# Side-chain edits in a nanobody against an HPt domain-containing protein

The target is an HPt domain-containing protein from Piscirickettsiaceae.

Target sequence: MSDPVNTENLSQLKTLIGEDLKDILQTFLEIAPETLNGIKVAIIEEDASALRHQAHTLKGSSANIGATTLPALCLALENKGKEGITQGQEILLKQVEDETDKVIRFLQHSINHFSQL

Starting nanobody, numbered sequentially along the chain: EVQLVESGGGLVQPGGSLRLSCAASGFTFSDYALSWVRQAPGKGLEWIGRINDDDSPSYNPSLKSLVTISRDNSKNTLYLQMNSLRAEDTATYYCARLSLTVDLPRGGGLTFKLYWGQGTTVTVSS

Folding the sequences together gives this model.
Amino acid sequence: MSDPVNTENLSQLKTLIGEDLKDILQTFLEIAPETLNGIKVAIIEEDASALRHQAHTLKGSSANIGATTLPALCLALENKGKEGITQGQEILLKQVEDETDKVIRFLQHSINHFSQL
Amino acid sequence: EVQLVESGGGLVQPGGSLRLSCAASGFTFSDYALSWVRQAPGKGLEWIGRINDDDSPSYNPSLKSLVTISRDNSKNTLYLQMNSLRAEDTATYYCARLSLTVDLPRGGGLTFKLYWGQGTTVTVSS
């Protein structure tokens, strides 16, 4: 099973900032679902500017916690938004949804088992 | 604007004790968790512990028996008490504050920044 988040990166952050890492991870868990919902709403409303901005936000947030696949998927949606494209993105949106769920589950596990990180 | 200034380092013999201080300015001191981190010569950074905004401490399990973190909110000062010092405790000691920013929908989302000072050096040697 490939890891959706770079575990070595998380361990290095833990060494540097200790328990503050939990605060960073918990904040991601709070904002990621709302940002993903913003992507879905932007597509439904055919709002390419909103799609670009919401995808950019999820890309940045996931990159900052060391996600391995999610930033590139978000970049692809961001680029569609830059091109004015909101429709026909069902496969890419599904990939972003699934990868976001993988990241969320991984980070929740990391928080629950913080001593083993 | 945010400033953290460590002091109290010096030469101490094995088995000795030392208290380090961190003077803070540029923010509401009592509102933030504050941390101690150290770096031994030629080694990476090692988190020592933090004191939360409710004054409860958290420690690196490997150092918990050797250190005590406290703060005096009336003096905007964080403290690190170290006991039973060993040669491997020779390091530069830093205090640090984490800042989290969530910038939606116009920014990069979740970002974070660490503030630290120049550090204070502790040498444990005979």

All structures and binding changes here are computed predictions, with no measurement to confirm them.

1. R50Y puts a tyrosine in the nanobody's CDR2, where arginine rests against target E19 and D20 and forms salt bridges with D20 and D23. The edit is predicted to weaken binding greatly, so the starting design remains the template, the best design so far and the base for the next edit. The variant has no reliable bound structure to inspect. A likely reason is that a neutral ring cannot replace a positive charge facing three acidic side chains.

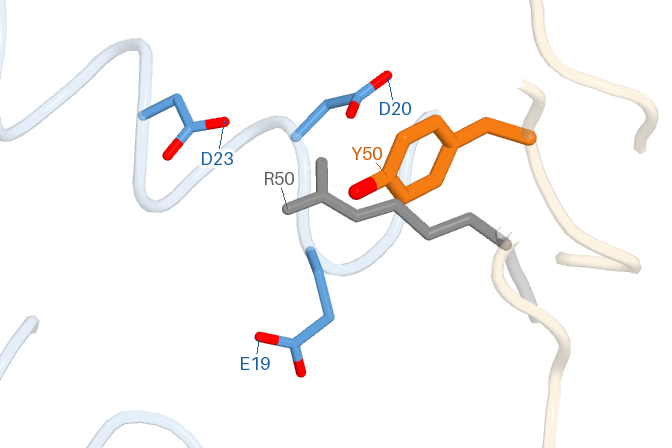
R50Y beside target E19, D20 and D23, with the old side chain in gray, the new one in orange and target residues in blue. Here and below, any dashes link polar atoms that lie close in one sampled model; the text follows the consensus of the predictions, so the two can differ.

2. G109Y adds a large ring in CDR3, at a glycine that only grazes target T57 and S61. This variant scores far below the template. Its placement on the target is uncertain, but light contact need not mean spare room: the loop may pass too close to the target for a side chain, or bend in a way that only glycine readily allows.

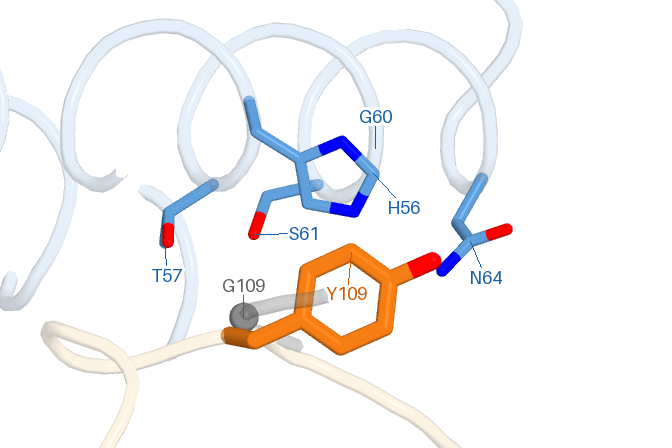
G109Y with target H56, T57, G60, S61 and N64.

3. L110H changes a CDR3 leucine that lies against target T27, F28 and S61 while its backbone hydrogen-bonds to S61 and N64. The predicted effect is strongly negative, and no dependable complex emerges. Histidine is flatter and more polar than leucine, which probably makes it a poor partner for the nonpolar surface around target F28.

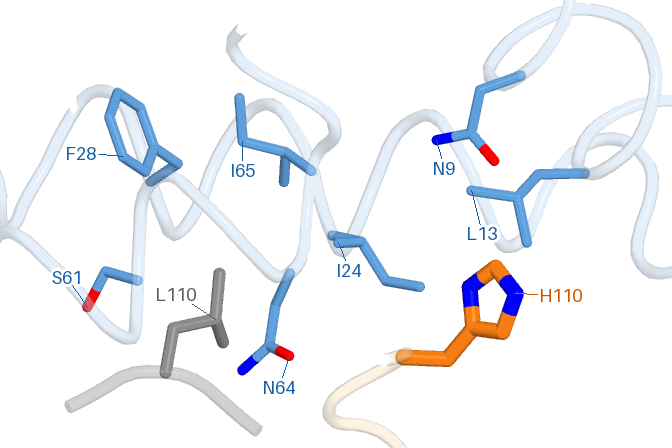
L110H overlaid on the template's pose, among target residues including I24, F28, S61 and N64.

4. F112Y adds a hydroxyl to a CDR3 phenylalanine that contacts target I24. The edit is predicted to strengthen binding, and this variant becomes the template. Y112 keeps the I24 contact and also reaches target N64, hydrogen-bonding to its backbone. Elsewhere in the loop, binder L104 gains contact with target I31, and the backbone of binder P105 bonds to target T57. The benefit plausibly comes from adding a polar anchor without giving up the ring's packing.

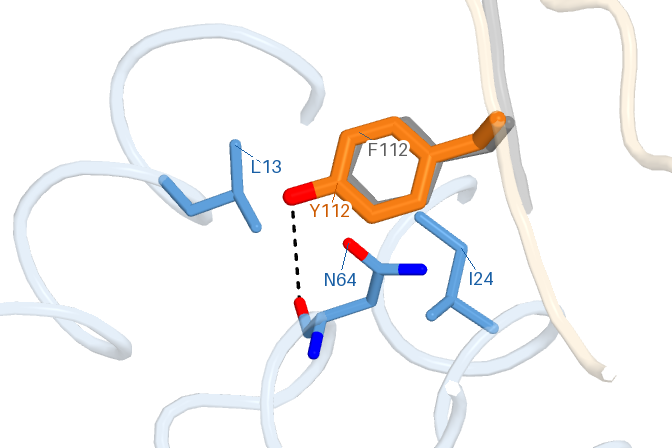
F112Y with target L13, I24 and N64.

5. R50H swaps histidine for the CDR2 arginine that pairs with target D20 and D23. The variant scores below the template. H50 still touches target E19 and makes a hydrogen bond to D20, but the salt bridges are gone. Histidine is shorter and mostly uncharged at neutral pH, so it seems only a partial substitute at this acidic patch.

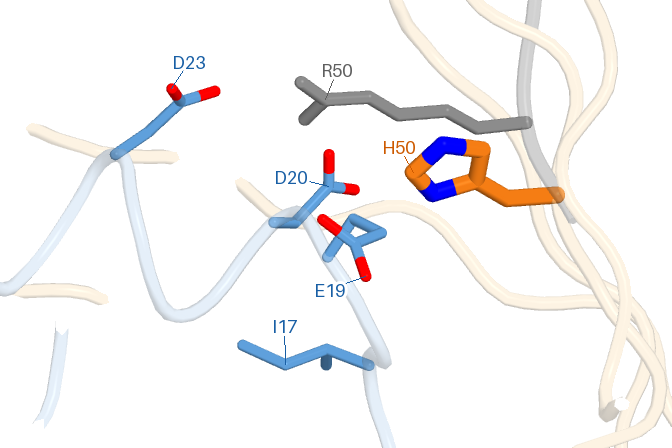
R50H with target I17, E19, D20 and D23.

6. R50W places tryptophan at the same position, again replacing the arginine that faces target E19, D20 and D23. Predicted binding is much weaker, and the nanobody cannot be placed with confidence. Tyrosine, histidine and tryptophan can all donate a hydrogen bond, so their shared shortfall suggests that arginine's charge and flexible reach are what matter.

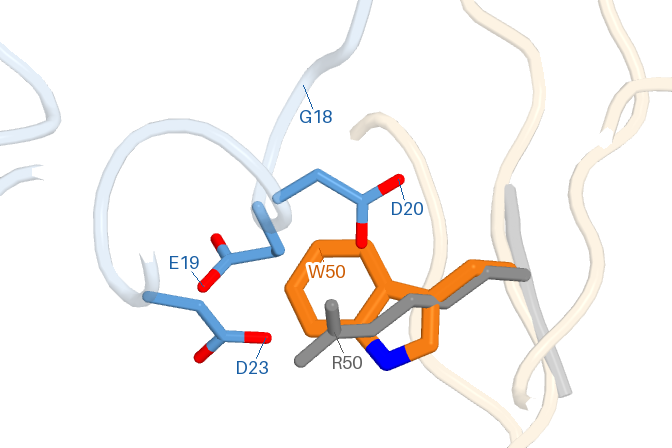
R50W overlaid on the template's pose, beside target G18, E19, D20 and D23.

7. L110Y replaces the CDR3 leucine that, in the current template, nestles among target I24, T27, F28 and S61. It is predicted to weaken binding sharply. There is no trustworthy structure from which to read new contacts, but a long, rigid ring with a polar tip may simply not fit where leucine does.

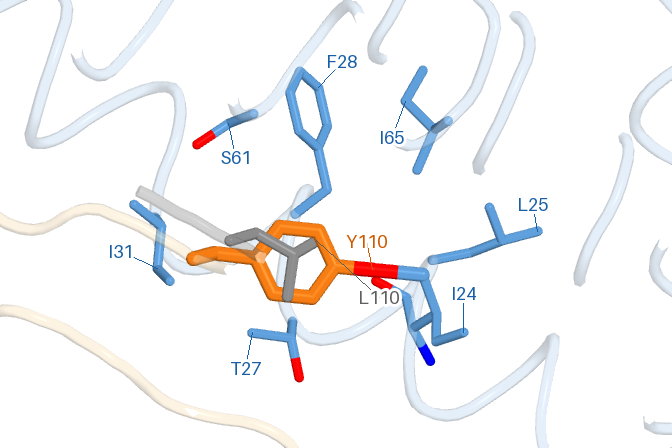
L110Y among target residues including I24, T27, F28, I31 and S61.

8. D103F exchanges a CDR3 aspartate, in only glancing contact with target T57, for phenylalanine. The predicted effect is negative. F103 finds no lasting partner on the target. Binder L100 picks up target D23, but binder L104 loses target I31 and framework W116 loses target L16. The edit appears to leave a hydrophobic ring unused while disturbing how the nanobody sits.

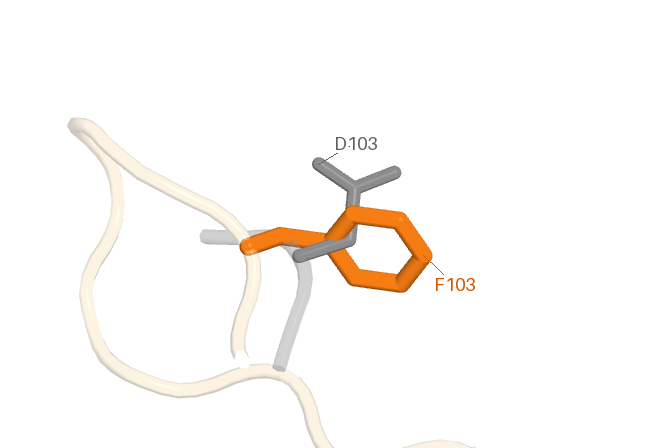
D103F, with no target residue near enough to be drawn.

9. G109S puts a small polar side chain on the CDR3 glycine that skims target T57 and S61. The variant scores far below the template and yields no convincing bound arrangement. Since serine and tyrosine both fare badly, large size alone is an unlikely explanation. The position probably needs glycine's backbone freedom, or has no room for any side chain.

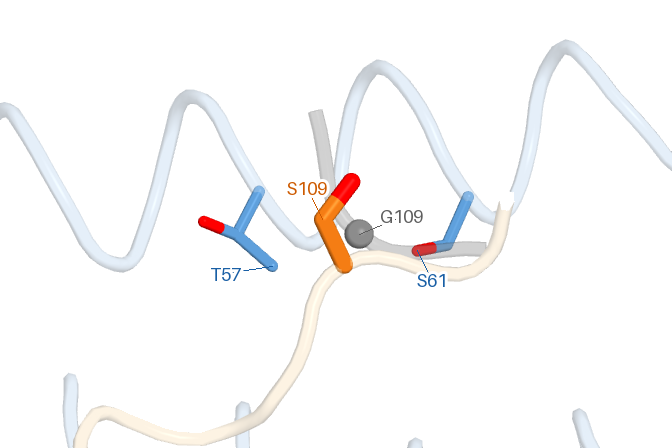
G109S with target T57 and S61.

10. L104T shortens a CDR3 leucine that leans on target I31 and T57. Predicted binding is essentially unchanged, and the template keeps its leucine. T104 stays against T57 but no longer reaches I31. That contact apparently contributes little, perhaps because binder V102 also covers target I31.

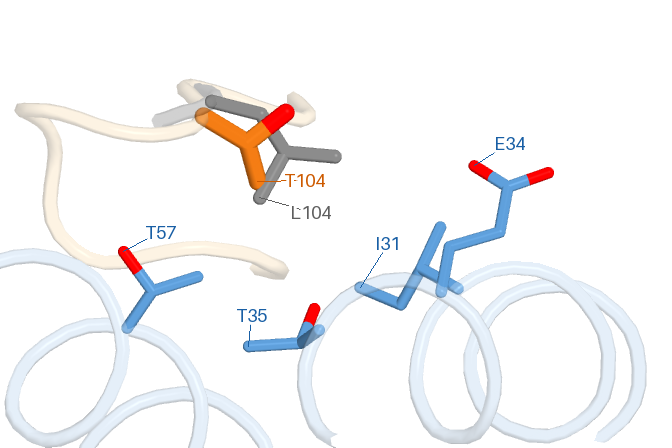
L104T with target I31, E34, T35 and T57.

11. G107D introduces aspartate at a CDR3 glycine whose backbone hydrogen-bonds to target T57. The edit is predicted to weaken binding. D107 makes no consistent contact with the target, and the backbone bond from binder P105 to T57 disappears as well. A side chain here may reshape the turn and draw its backbone away from the target helix.

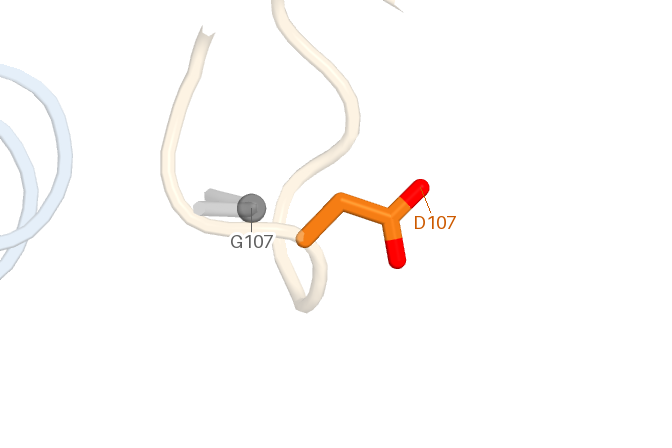
G107D, shown without target residues because none lies close enough.

12. L110T trades leucine for threonine at the CDR3 position that meets target I24, T27, F28 and S61. The predicted effect is large and negative, with the binding geometry left unresolved. Threonine is shorter, more polar and branched next to the backbone, so it probably cannot fill the space as leucine does.

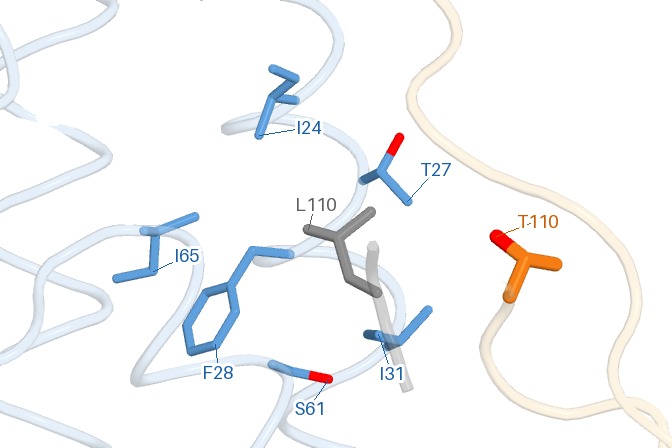
L110T overlaid on the template's pose, with target I24, T27, F28, I31, S61 and I65.

13. V102T turns a methyl group into a hydroxyl on the CDR3 valine that sits against target I31. This variant scores below the template. T102 still touches I31 and binder L100 gains target D23, while binder L104 loses I31 and binder P105 loses its bond to target T57. Valine and threonine have nearly the same shape, so the likely cost is holding a polar group against a hydrophobic side chain.

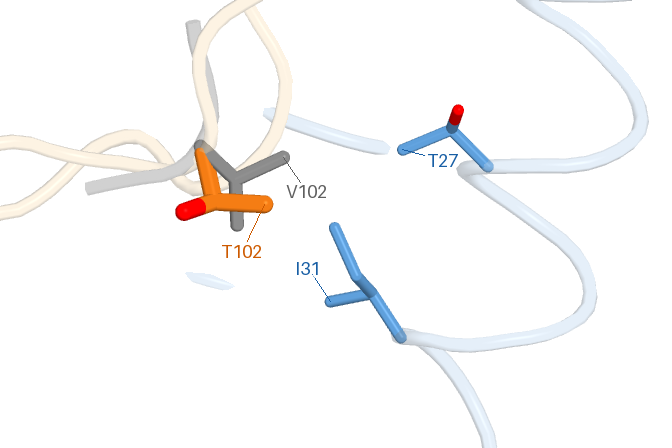
V102T with target T27 and I31.

14. L100I moves the branch point of a CDR3 leucine whose steady partner in this template is target I24. The predicted effect is positive, and the edit joins F112Y in the template. I100 contacts target D23 and T27 as well as I24, and S35 in the binder's CDR1 gains a hydrogen bond to target D20. With size and hydrophobicity almost unchanged, a better fit to this face of the helix is the likely explanation.

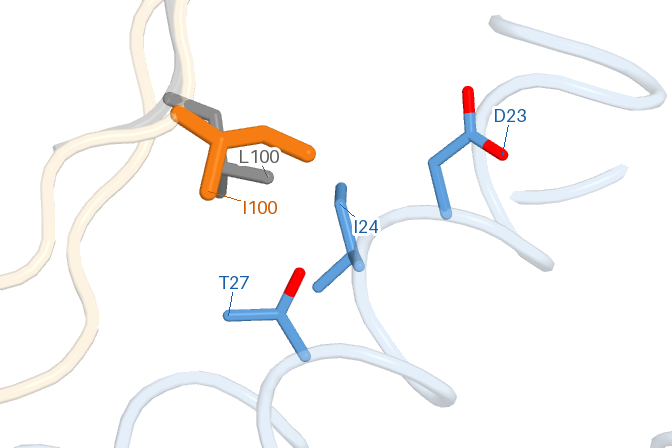
L100I with target D23, I24 and T27.

15. L110I makes the same swap at the CDR3 leucine that contacts target T27, F28 and S61 and bonds through its backbone to S61 and N64. The variant scores far below the template. I110 keeps all of these interactions and adds target I24 and I31, while binder L104 and P105 lose their hold on target T57. The contacts do not explain so large a drop. Branching next to the backbone may strain the loop, which would also fit the threonine result.

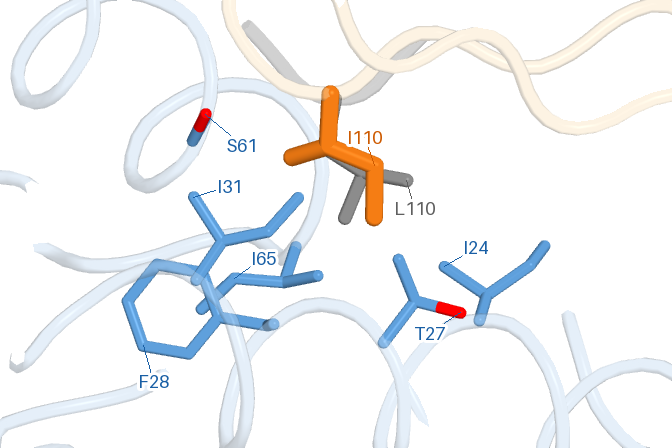
L110I with target I24, T27, F28, I31, S61 and I65.

16. G108I adds a branched hydrophobic side chain to a CDR3 glycine that, in this template, only brushes target H56, T57, G60 and S61. It is predicted to strengthen binding and is carried into the template. I108 itself makes just faint contact with T57, G60 and S61. Binder L104 gains a backbone hydrogen bond to target H53 and leaves target I31 and T57, and binder P105 loses its bond to T57. These contacts give no clear reason for the gain, though isoleucine may steady the loop in a favorable shape.

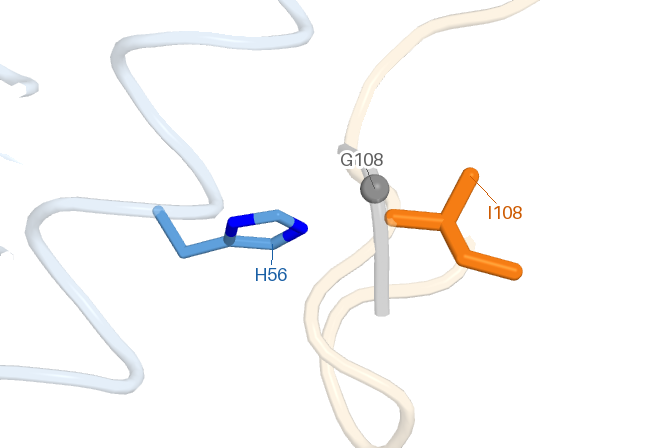
G108I beside target H56.

17. I100Q substitutes glutamine for the CDR3 isoleucine that spans target D23, I24 and T27. Predicted binding falls steeply, so the template keeps isoleucine. No well-defined complex is obtained. Both leucine and isoleucine are accommodated here, which suggests that a flexible, polar amide cannot supply the hydrophobic cover that target I24 needs.

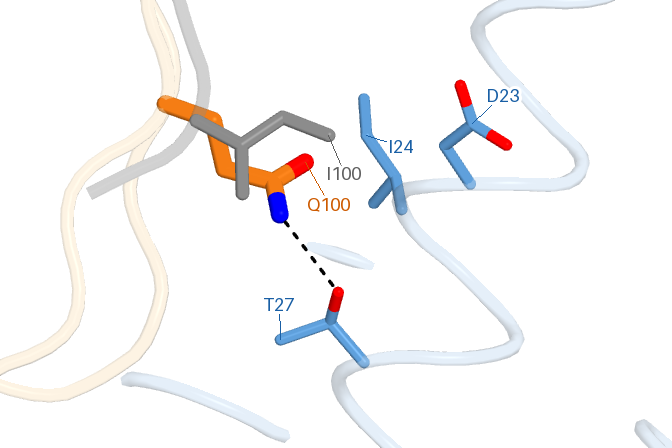
I100Q with target D23, I24 and T27.

The best design overall carries L100I/G108I/F112Y. It scores far above the starting nanobody, and its interface is predicted with moderate confidence.

Final nanobody: EVQLVESGGGLVQPGGSLRLSCAASGFTFSDYALSWVRQAPGKGLEWIGRINDDDSPSYNPSLKSLVTISRDNSKNTLYLQMNSLRAEDTATYYCARLSITVDLPRGIGLTYKLYWGQGTTVTVSS

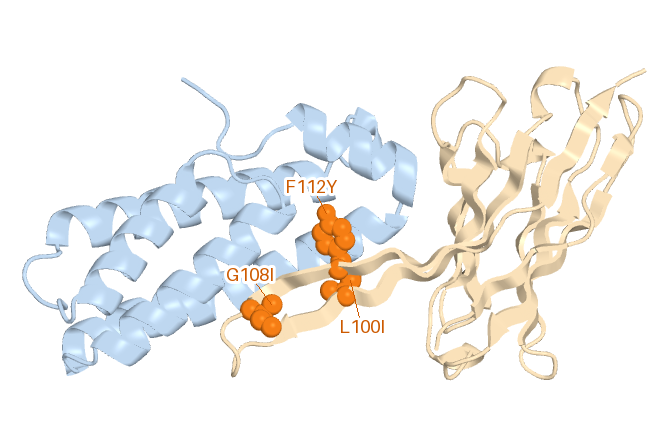
The whole final complex, with the target in pale blue, the binder in pale orange and the side chains changed by L100I/G108I/F112Y as orange spheres.

Against this target, the predictions favor a binder that pairs a positive charge with closely fitted hydrophobic side chains. The charge belongs at binder position 50, where arginine meets target D20 and D23 and every aromatic replacement tried does worse. In CDR3, L98, I100 and V102 follow the target helix from D20 through I24 to I31, with isoleucine preferred at 100 and polar replacements disfavored at 100 and 102. Position 110 favors leucine against target F28, even over isoleucine. Position 112 favors tyrosine, which both covers target I24 and bonds to the backbone of N64. Binder L45, W47, L114 and W116 cover the patch around target L16 and I17, although no variant tests them.

The predictions also favor keeping glycine at binder positions 107 and 109, whereas 108 benefits from isoleucine and 104 tolerates threonine. They argue against removing the charge at 50, altering the shape at 110, or adding an aromatic ring at 103, where it finds nothing on the target to rest against.